# Nanobody variants against a Micromonospora acyl carrier protein

The target was an acyl carrier protein from Micromonospora.

Target sequence: MSSRLVRLVADVLALPVDQVDAQTGPATTAAWVSLRHLQIVAAVEDTYGIAITPREIRAVRSVADLRELLARRGIEE

Starting nanobody, numbered sequentially rather than by an antibody scheme: QLQLVESGGGLVQAGGSMRLSCAASRNIIDFRVGWHRQAPGKQRELVAKIFGSRTNYADSVKGRFTISRDNTKNTVYLQMNSLKVEDTAVYYCAALDYAEIQMYWGQGTQVTVSS

Folding the sequences together gives this model.
């Protein structure tokens, strides 16, 4: 399944969508360096119209963490 | 350190307009800047934010409020039109420095909309 969030992350990382899944993160993906981490956060904020906190930014370690962050705000994807 | 100072708040009649300013003590071109508001007894909520050329608005203010910035003055604005009594709140400016993952808050400015 290629969710809006997965496509967003794949785009920022310049990876094919099929190489991005729930476990994709800085520790498992060479492309997910510090700059791209911040770009992903900013893109999520823009796409979903939310303000992610410093604590949340530091806590994100995977696409699954981004999904949980959205779910806490009642947002699907 | 970054200091943010809000101004422009006050009393306004419903249907009126008001512009809030958030003056930063230094360059904030690479910061995410947002306006949040807190009405008595309510949780603070995001009203509008700007990062680069991208803006986002709470559904309750879309079409009525506009966030903008003047980078030469290190200032972010919130233009509020068609004001409603429900818009009564303390409005806070917040700036997120992505590079340091650090958020800064202003002290707030009161906006009171009378019927």
């Amino acid at each position: 399944m290629s969710s809006r969030l997965v496509r967003l992350v794949a785009d920022v990382l310049a990876l094919p969508v099929d190489q991005v899944d729930a476990q994709t993160g800085p520790a498992t993906t060479a492309a997910w360096v510090s700059l791209r981490h911040l770009q992903i956060v900013a893109a999520v904020e823009d796409t979903y119209g939310i303000a992610i906190t410093p604590r949340e930014i530091r806590a994100v370690r995977s696409v699954a963490d981004l999904r949980e962050l959205l779910a806490r705000r009642g947002i699907e994807e | 350190q970054l200091q943010l100072v809000e101004s422009g708040g006050g009393l306004v009649q419903a249907g009126g307009s008001m512009r809030l300013s958030c003056a930063a003590s230094r360059n904030i071109i690479d910061f995410r800047v947002g306006w949040h508001r807190q009405a008595p007894g309510k949780q603070r909520e995001l009203v509008a934010k700007i990062f680069g050329s991208r803006t986002n608005y709470a559904d309750s203010v879309k079409g009525r409020f506009t966030i903008s910035r003047d980078n030469t003055k290190n200032t972010v604005y919130l233009q509020m039109n068609s004001l409603k009594v429900e818009d009564t709140a303390v409005y806070y400016c917040a700036a997120l420095d992505y590079a340091e993952i650090q958020m800064y808050w202003g002290q707030g400015t009161q906006v009171t909309v009378s019927s």

All structures and binding outcomes here were predicted by computation, not measured.

## The margins of CDR2 and CDR3

With alanine in place of Thr55 in CDR2, the nanobody ended up with weaker predicted binding. Thr55 had made no steady contact with the target, and the variant could not be placed reliably, so the contacts offered no explanation. The starting design remained the incumbent, the best so far.

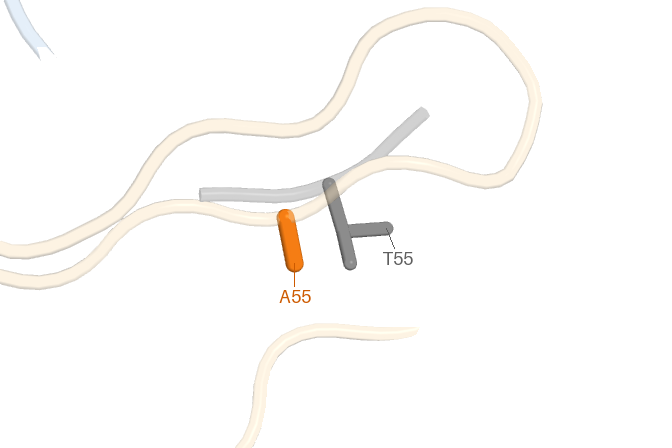
Alanine in place of Thr55, with no target residue near enough to draw; close-ups show the old side chain gray, the new one orange and target residues blue. These views use one predicted model apiece and draw its polar contacts as dashes; a bond that most other predictions lack is treated as absent in the text.

Following the mutation to valine in place of Ala99 in CDR3, the nanobody was expected to bind far less tightly. Ala99 had no lasting target contact, yet valine left the binding mode uncertain. A branched side chain may have strained the loop between the binder's Tyr98 and Ile101, both of which touched the target. Alanine stayed.

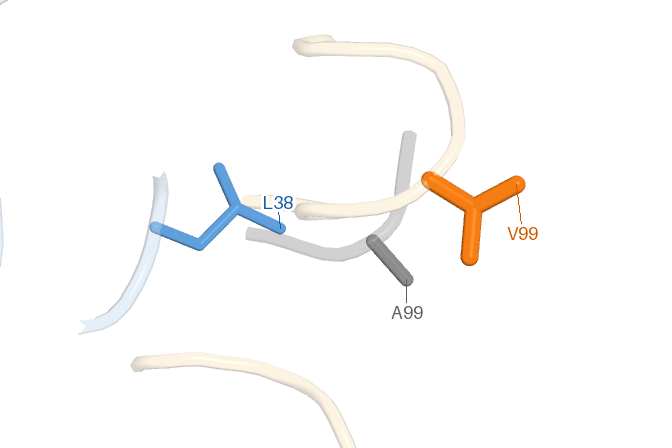
Valine in place of Ala99, shown with target Leu38.

In terms of predicted binding, glycine in place of Ala99 was an improvement, and this variant became the incumbent. Neither residue engaged the target steadily. Glycine over alanine over valine suggested that the loop benefited from less bulk or more backbone freedom here.

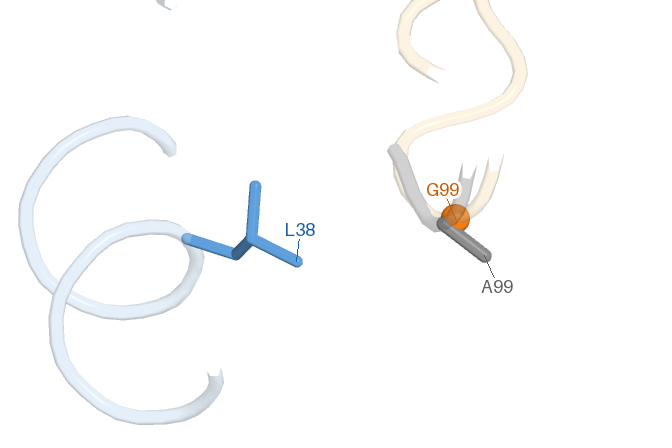
Glycine in place of Ala99, shown with target Leu38.

As for aspartate in place of Gly52 in CDR2, the nanobody ended up binding better in the model, and the mutation was carried forward alongside Gly99. Position 52 had no regular partner on the target before or after, so direct contacts did not account for the gain.

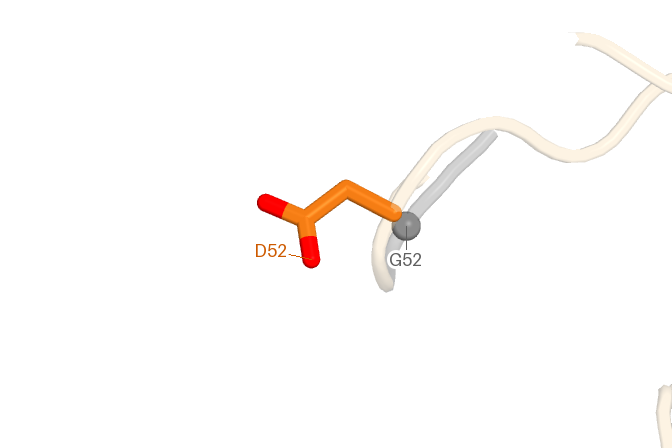
Aspartate in place of Gly52, with no target residue close enough to draw.

## Around target Glu45 and Asp46

Following the change to histidine in place of Lys49 in CDR2, predicted binding was far weaker, and lysine was kept. Lys49 had hydrogen-bonded to the backbone of target Glu45 and lain against Glu45, Gly49 and Ile50. The variant gave no dependable complex. Histidine, shorter and mostly neutral, probably could not reproduce lysine's reach and charge.

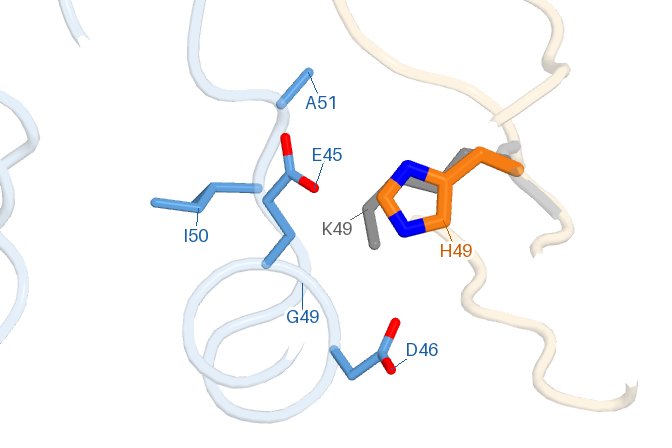
Histidine in place of Lys49, with target Glu45, Asp46, Gly49, Ile50 and Ala51.

For computed binding, arginine in place of Phe51 in CDR2 was a step forward. Phenylalanine had rested on target Ala42; arginine preserved that contact and added a salt bridge to Asp46. Its hydrocarbon stem and charged tip seemed well matched to a helix presenting alanine and aspartate a turn apart. Arg51 joined Asp52 and Gly99 in the incumbent.

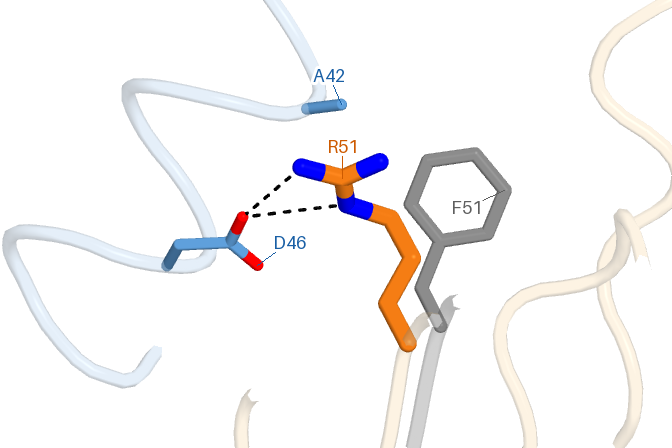
Arginine in place of Phe51, with target Ala42 and Asp46.

With aspartate in place of Phe31 in CDR1, the nanobody was predicted to bind about as well as before. Neither side chain held a contact with the target, which may be why so drastic a chemical change mattered little. The incumbent kept Phe31.

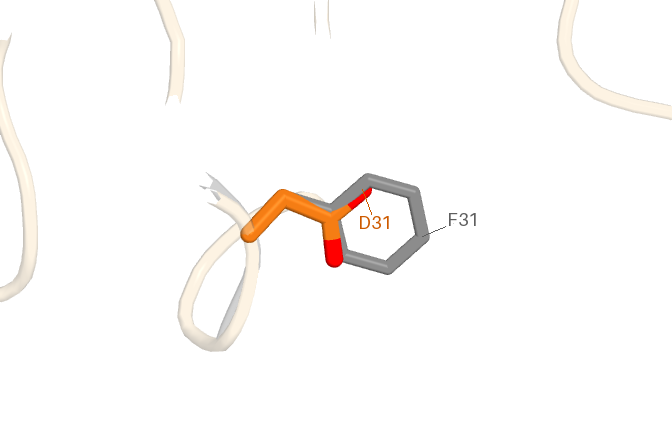
Aspartate in place of Phe31, with no target residue within drawing range.

Following the mutation to isoleucine in place of Lys49, the nanobody was expected to bind far less tightly than the incumbent. By then, Lys49 also formed a salt bridge with target Asp46. Isoleucine only grazed target Ile50, and the binder's Tyr98 lost its packing against Ala42. A hydrophobic side chain was evidently a poor substitute for one that could both pack and pair with an acid.

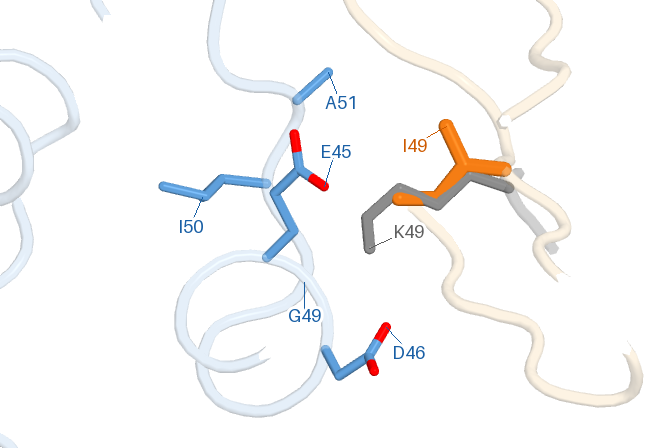
Isoleucine in place of Lys49, with target Glu45, Asp46, Gly49, Ile50 and Ala51.

In terms of modelled binding, asparagine in place of Lys49 was a large step backward. No trustworthy arrangement emerged to replace lysine's contacts with target Glu45, Asp46, Gly49 and Ile50. Asparagine can donate hydrogen bonds but is short and uncharged. Together with histidine and isoleucine, it suggested that this position needed length and positive charge, and Lys49 stayed.

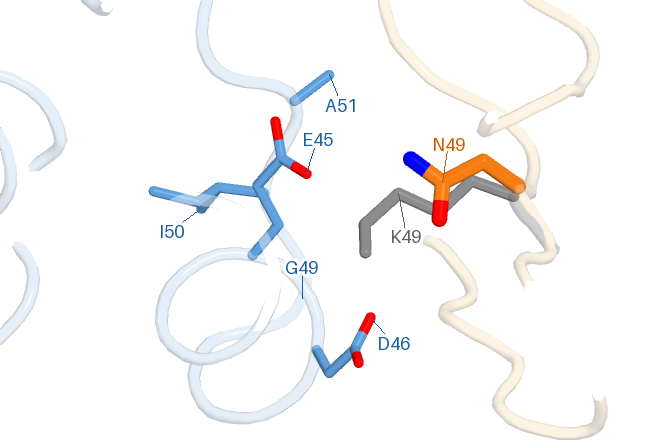
Asparagine in place of Lys49, laid onto the earlier design's pose, with target Glu45, Asp46, Gly49, Ile50 and Ala51.

As for methionine in place of Arg51, predicted binding ended up far worse, and arginine was retained. Methionine kept neither the packing on target Ala42 nor the salt bridge to Asp46. The binder's Lys49 also lost its bridge to Asp46, and Tyr98 came away from Ala42. Arginine's charged tip may therefore have helped seat its neighbours as well.

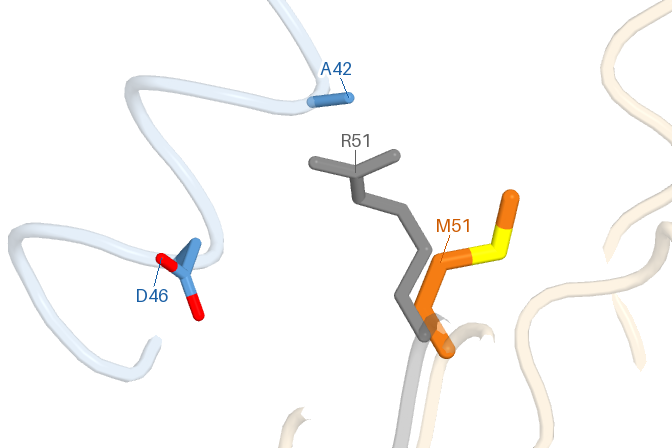
Methionine in place of Arg51, with target Ala42 and Asp46.

## The Pro54 patch and the acidic helix

Following the change to arginine in place of Leu96 in CDR3, the nanobody was predicted to bind much less tightly. Leucine had nestled against target Pro54 and Ile57, whereas the variant had no well-defined placement. Putting a long, charged side chain on this nonpolar patch was probably costly, and the mutation was dropped.

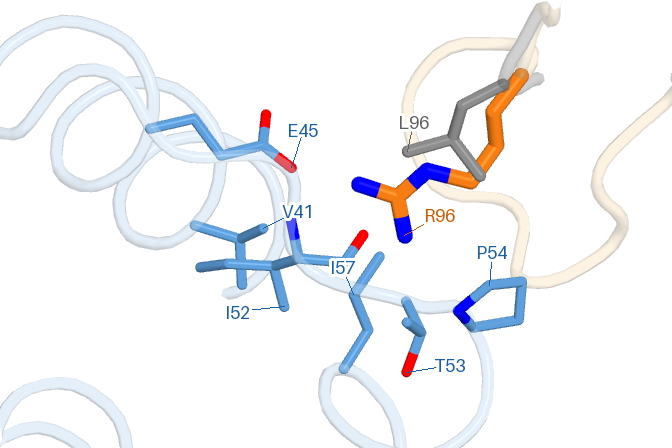
Arginine in place of Leu96, laid onto the earlier design's pose, with target Val41, Glu45, Ile52, Thr53, Pro54 and Ile57.

For predicted binding, lysine in place of Arg51 was a major setback. Although still positive, lysine held on to neither target Ala42 nor Asp46. The binder's Lys49 lost its salt bridge to Asp46, and Leu96 its contact with Ile57. Charge alone was apparently insufficient: arginine's longer reach and broad guanidinium group may explain why it outdid lysine, methionine and phenylalanine. Arg51 remained.

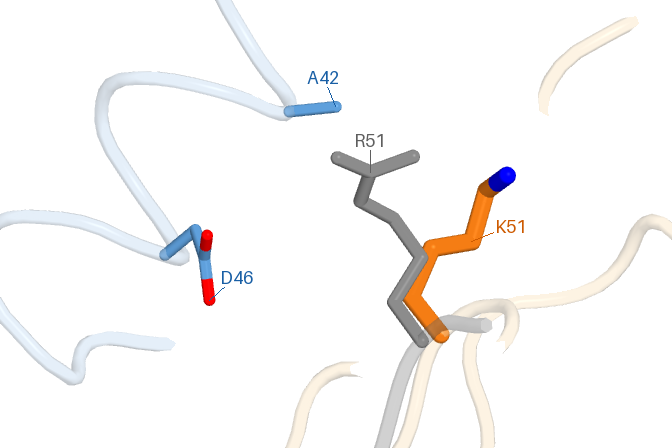
Lysine in place of Arg51, with target Ala42 and Asp46.

With phenylalanine in place of Asn56 in CDR2, the nanobody ended up binding worse in the prediction. Asn56 had hydrogen-bonded to the backbone of target Asp46 and touched both Asp46 and Gly49. The ring, which has no hydrogen-bond donor, kept only the Gly49 contact, while the binder's Lys49 stopped packing against Glu45. The incumbent was unchanged.

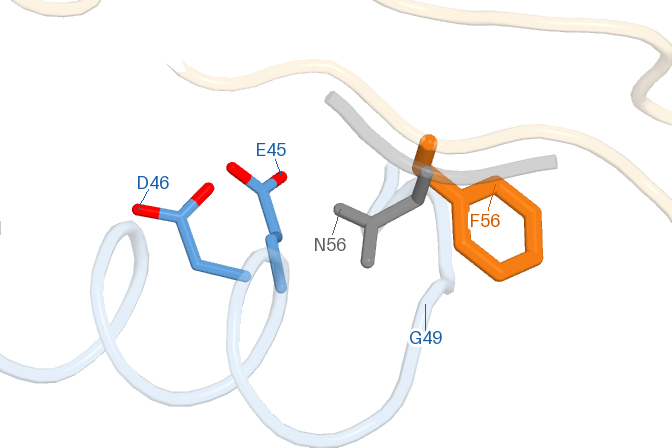
Phenylalanine in place of Asn56, with target Glu45, Asp46 and Gly49.

Following the mutation to tryptophan in place of Leu96, computed binding fell sharply. Leucine's fit against target Pro54 and Ile57 gave way to a complex too uncertain to interpret. Tryptophan is largely hydrophobic too, so the likelier problem was the size of its ring system. Leucine was kept.

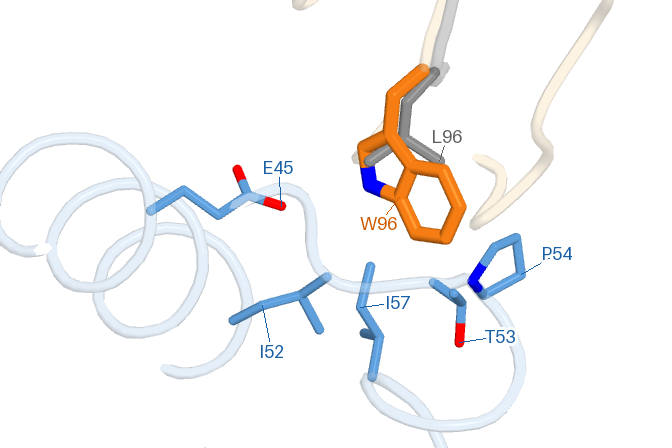
Tryptophan in place of Leu96, laid onto the earlier design's pose, with target Glu45, Ile52, Thr53, Pro54 and Ile57.

In terms of expected binding, glutamine in place of Arg54 in CDR2 fell far behind the incumbent and was set aside. Arg54 had leaned on target Asp46 and formed a salt bridge with it; neutral glutamine found no stable partner. Framework Leu46 also lost contact with target Ile50 and Ala51, hinting that the bridge helped orient the whole nanobody.

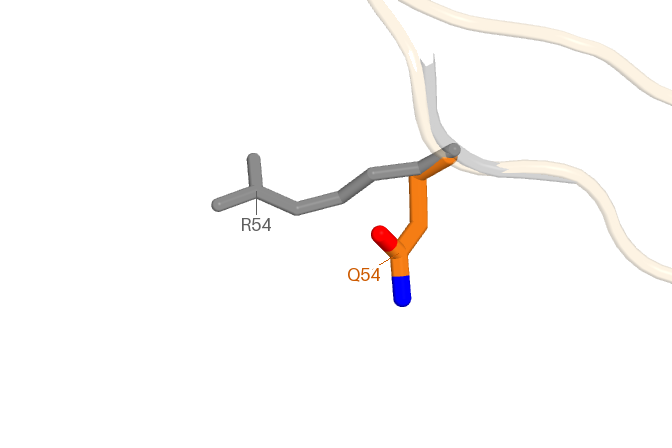
Glutamine in place of Arg54, with the old binder laid onto the new pose and no target residue near enough to draw.

As for arginine in place of Asn56, the nanobody ended up with far poorer predicted binding. Arginine hydrogen-bonded to the backbone of target Asp46 and Thr47, but asparagine's packing on Asp46 and Gly49 was gone, as was that of the binder's Arg54 on Asp46. Both larger replacements had thus disturbed a neighbour, suggesting that compact Asn56 fitted best. It was retained.

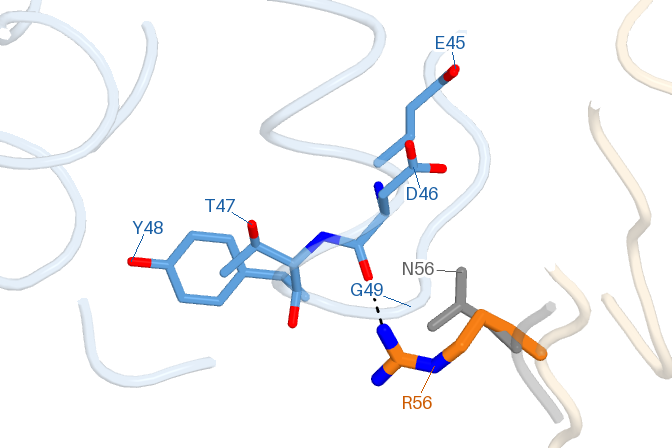
Arginine in place of Asn56, with target Glu45, Asp46, Thr47, Tyr48 and Gly49.

Following the change to isoleucine in place of Leu96, the nanobody was modelled as binding far less tightly, and leucine again stayed. The variant could not be positioned with confidence, so the fate of the contacts with target Pro54 and Ile57 was unclear. Isoleucine matches leucine in size but branches nearer the backbone, which pointed to a need for shape as well as hydrophobicity.

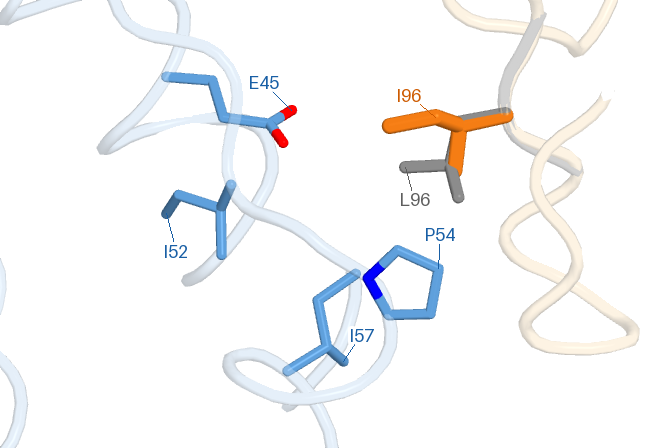
Isoleucine in place of Leu96, laid onto the earlier design's pose, with target Glu45, Ile52, Pro54 and Ile57.

## CDR1 and the target loop

In terms of predicted binding, leucine in place of Arg32 was a large step back, and the incumbent stood. Arg32 had formed a salt bridge with target Glu45, packed against Glu45 and Ala51, and hydrogen-bonded to the backbone of Ile52. The variant yielded no convincing binding mode, plausibly because leucine could supply neither the charge for the helix nor the hydrogen bond for the loop.

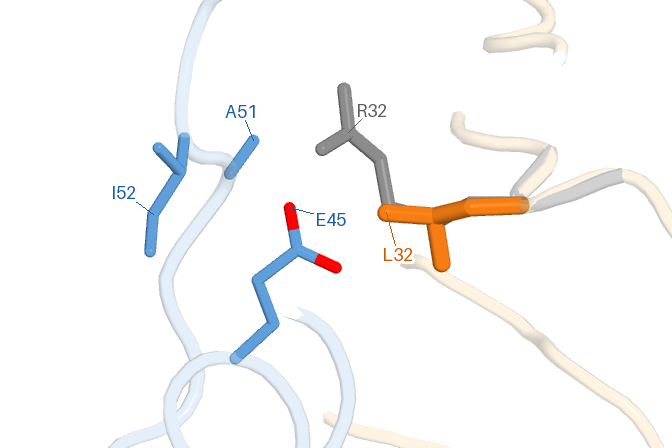
Leucine in place of Arg32, laid onto the earlier design's pose, with target Glu45, Ala51 and Ile52.

## The interface as a whole

The best design carried arginine in place of Phe51, aspartate in place of Gly52 and glycine in place of Ala99. It was predicted to bind far better than the start, with a confidently modelled interface.

Final sequence: QLQLVESGGGLVQAGGSMRLSCAASRNIIDFRVGWHRQAPGKQRELVAKIRDSRTNYADSVKGRFTISRDNTKNTVYLQMNSLKVEDTAVYYCAALDYGEIQMYWGQGTQVTVSS

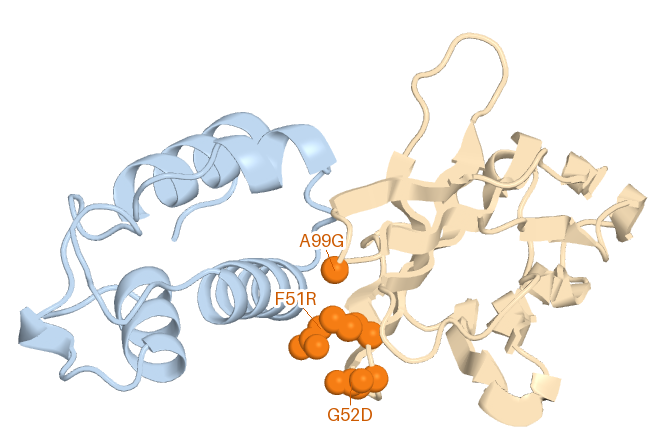
The whole final complex, with the target pale blue, the binder pale orange and the side chains that differ from the start as orange spheres.

The predictions favored a binder that met target Glu45 and Asp46 with long, positive side chains: Arg32 for Glu45, and Lys49, Arg51 and Arg54 for Asp46. Compact, polar Asn56 added a hydrogen bond to the target backbone. On the nonpolar patch at target Pro54 and Ile57, they favored leucine specifically at binder position 96. Outside the direct contacts, they preferred Gly99 and Asp52.

The binder's Leu46 covered target Ile50 and Ala51, Tyr98 hydrogen-bonded to Glu45, Ile101 lay against Leu38, Pro54, Ile57 and Arg58, and Met103 touched Pro54. These positions were never varied, so their preferences remained untested.

The predictions argued against neutralizing any of the basic contact residues, enlarging positions 56 or 99, or trimming Thr55 to alanine. They also disfavored seemingly conservative mutations, lysine at 51 and isoleucine at 96, so side-chain shape appeared to matter on this target alongside charge and hydrophobicity.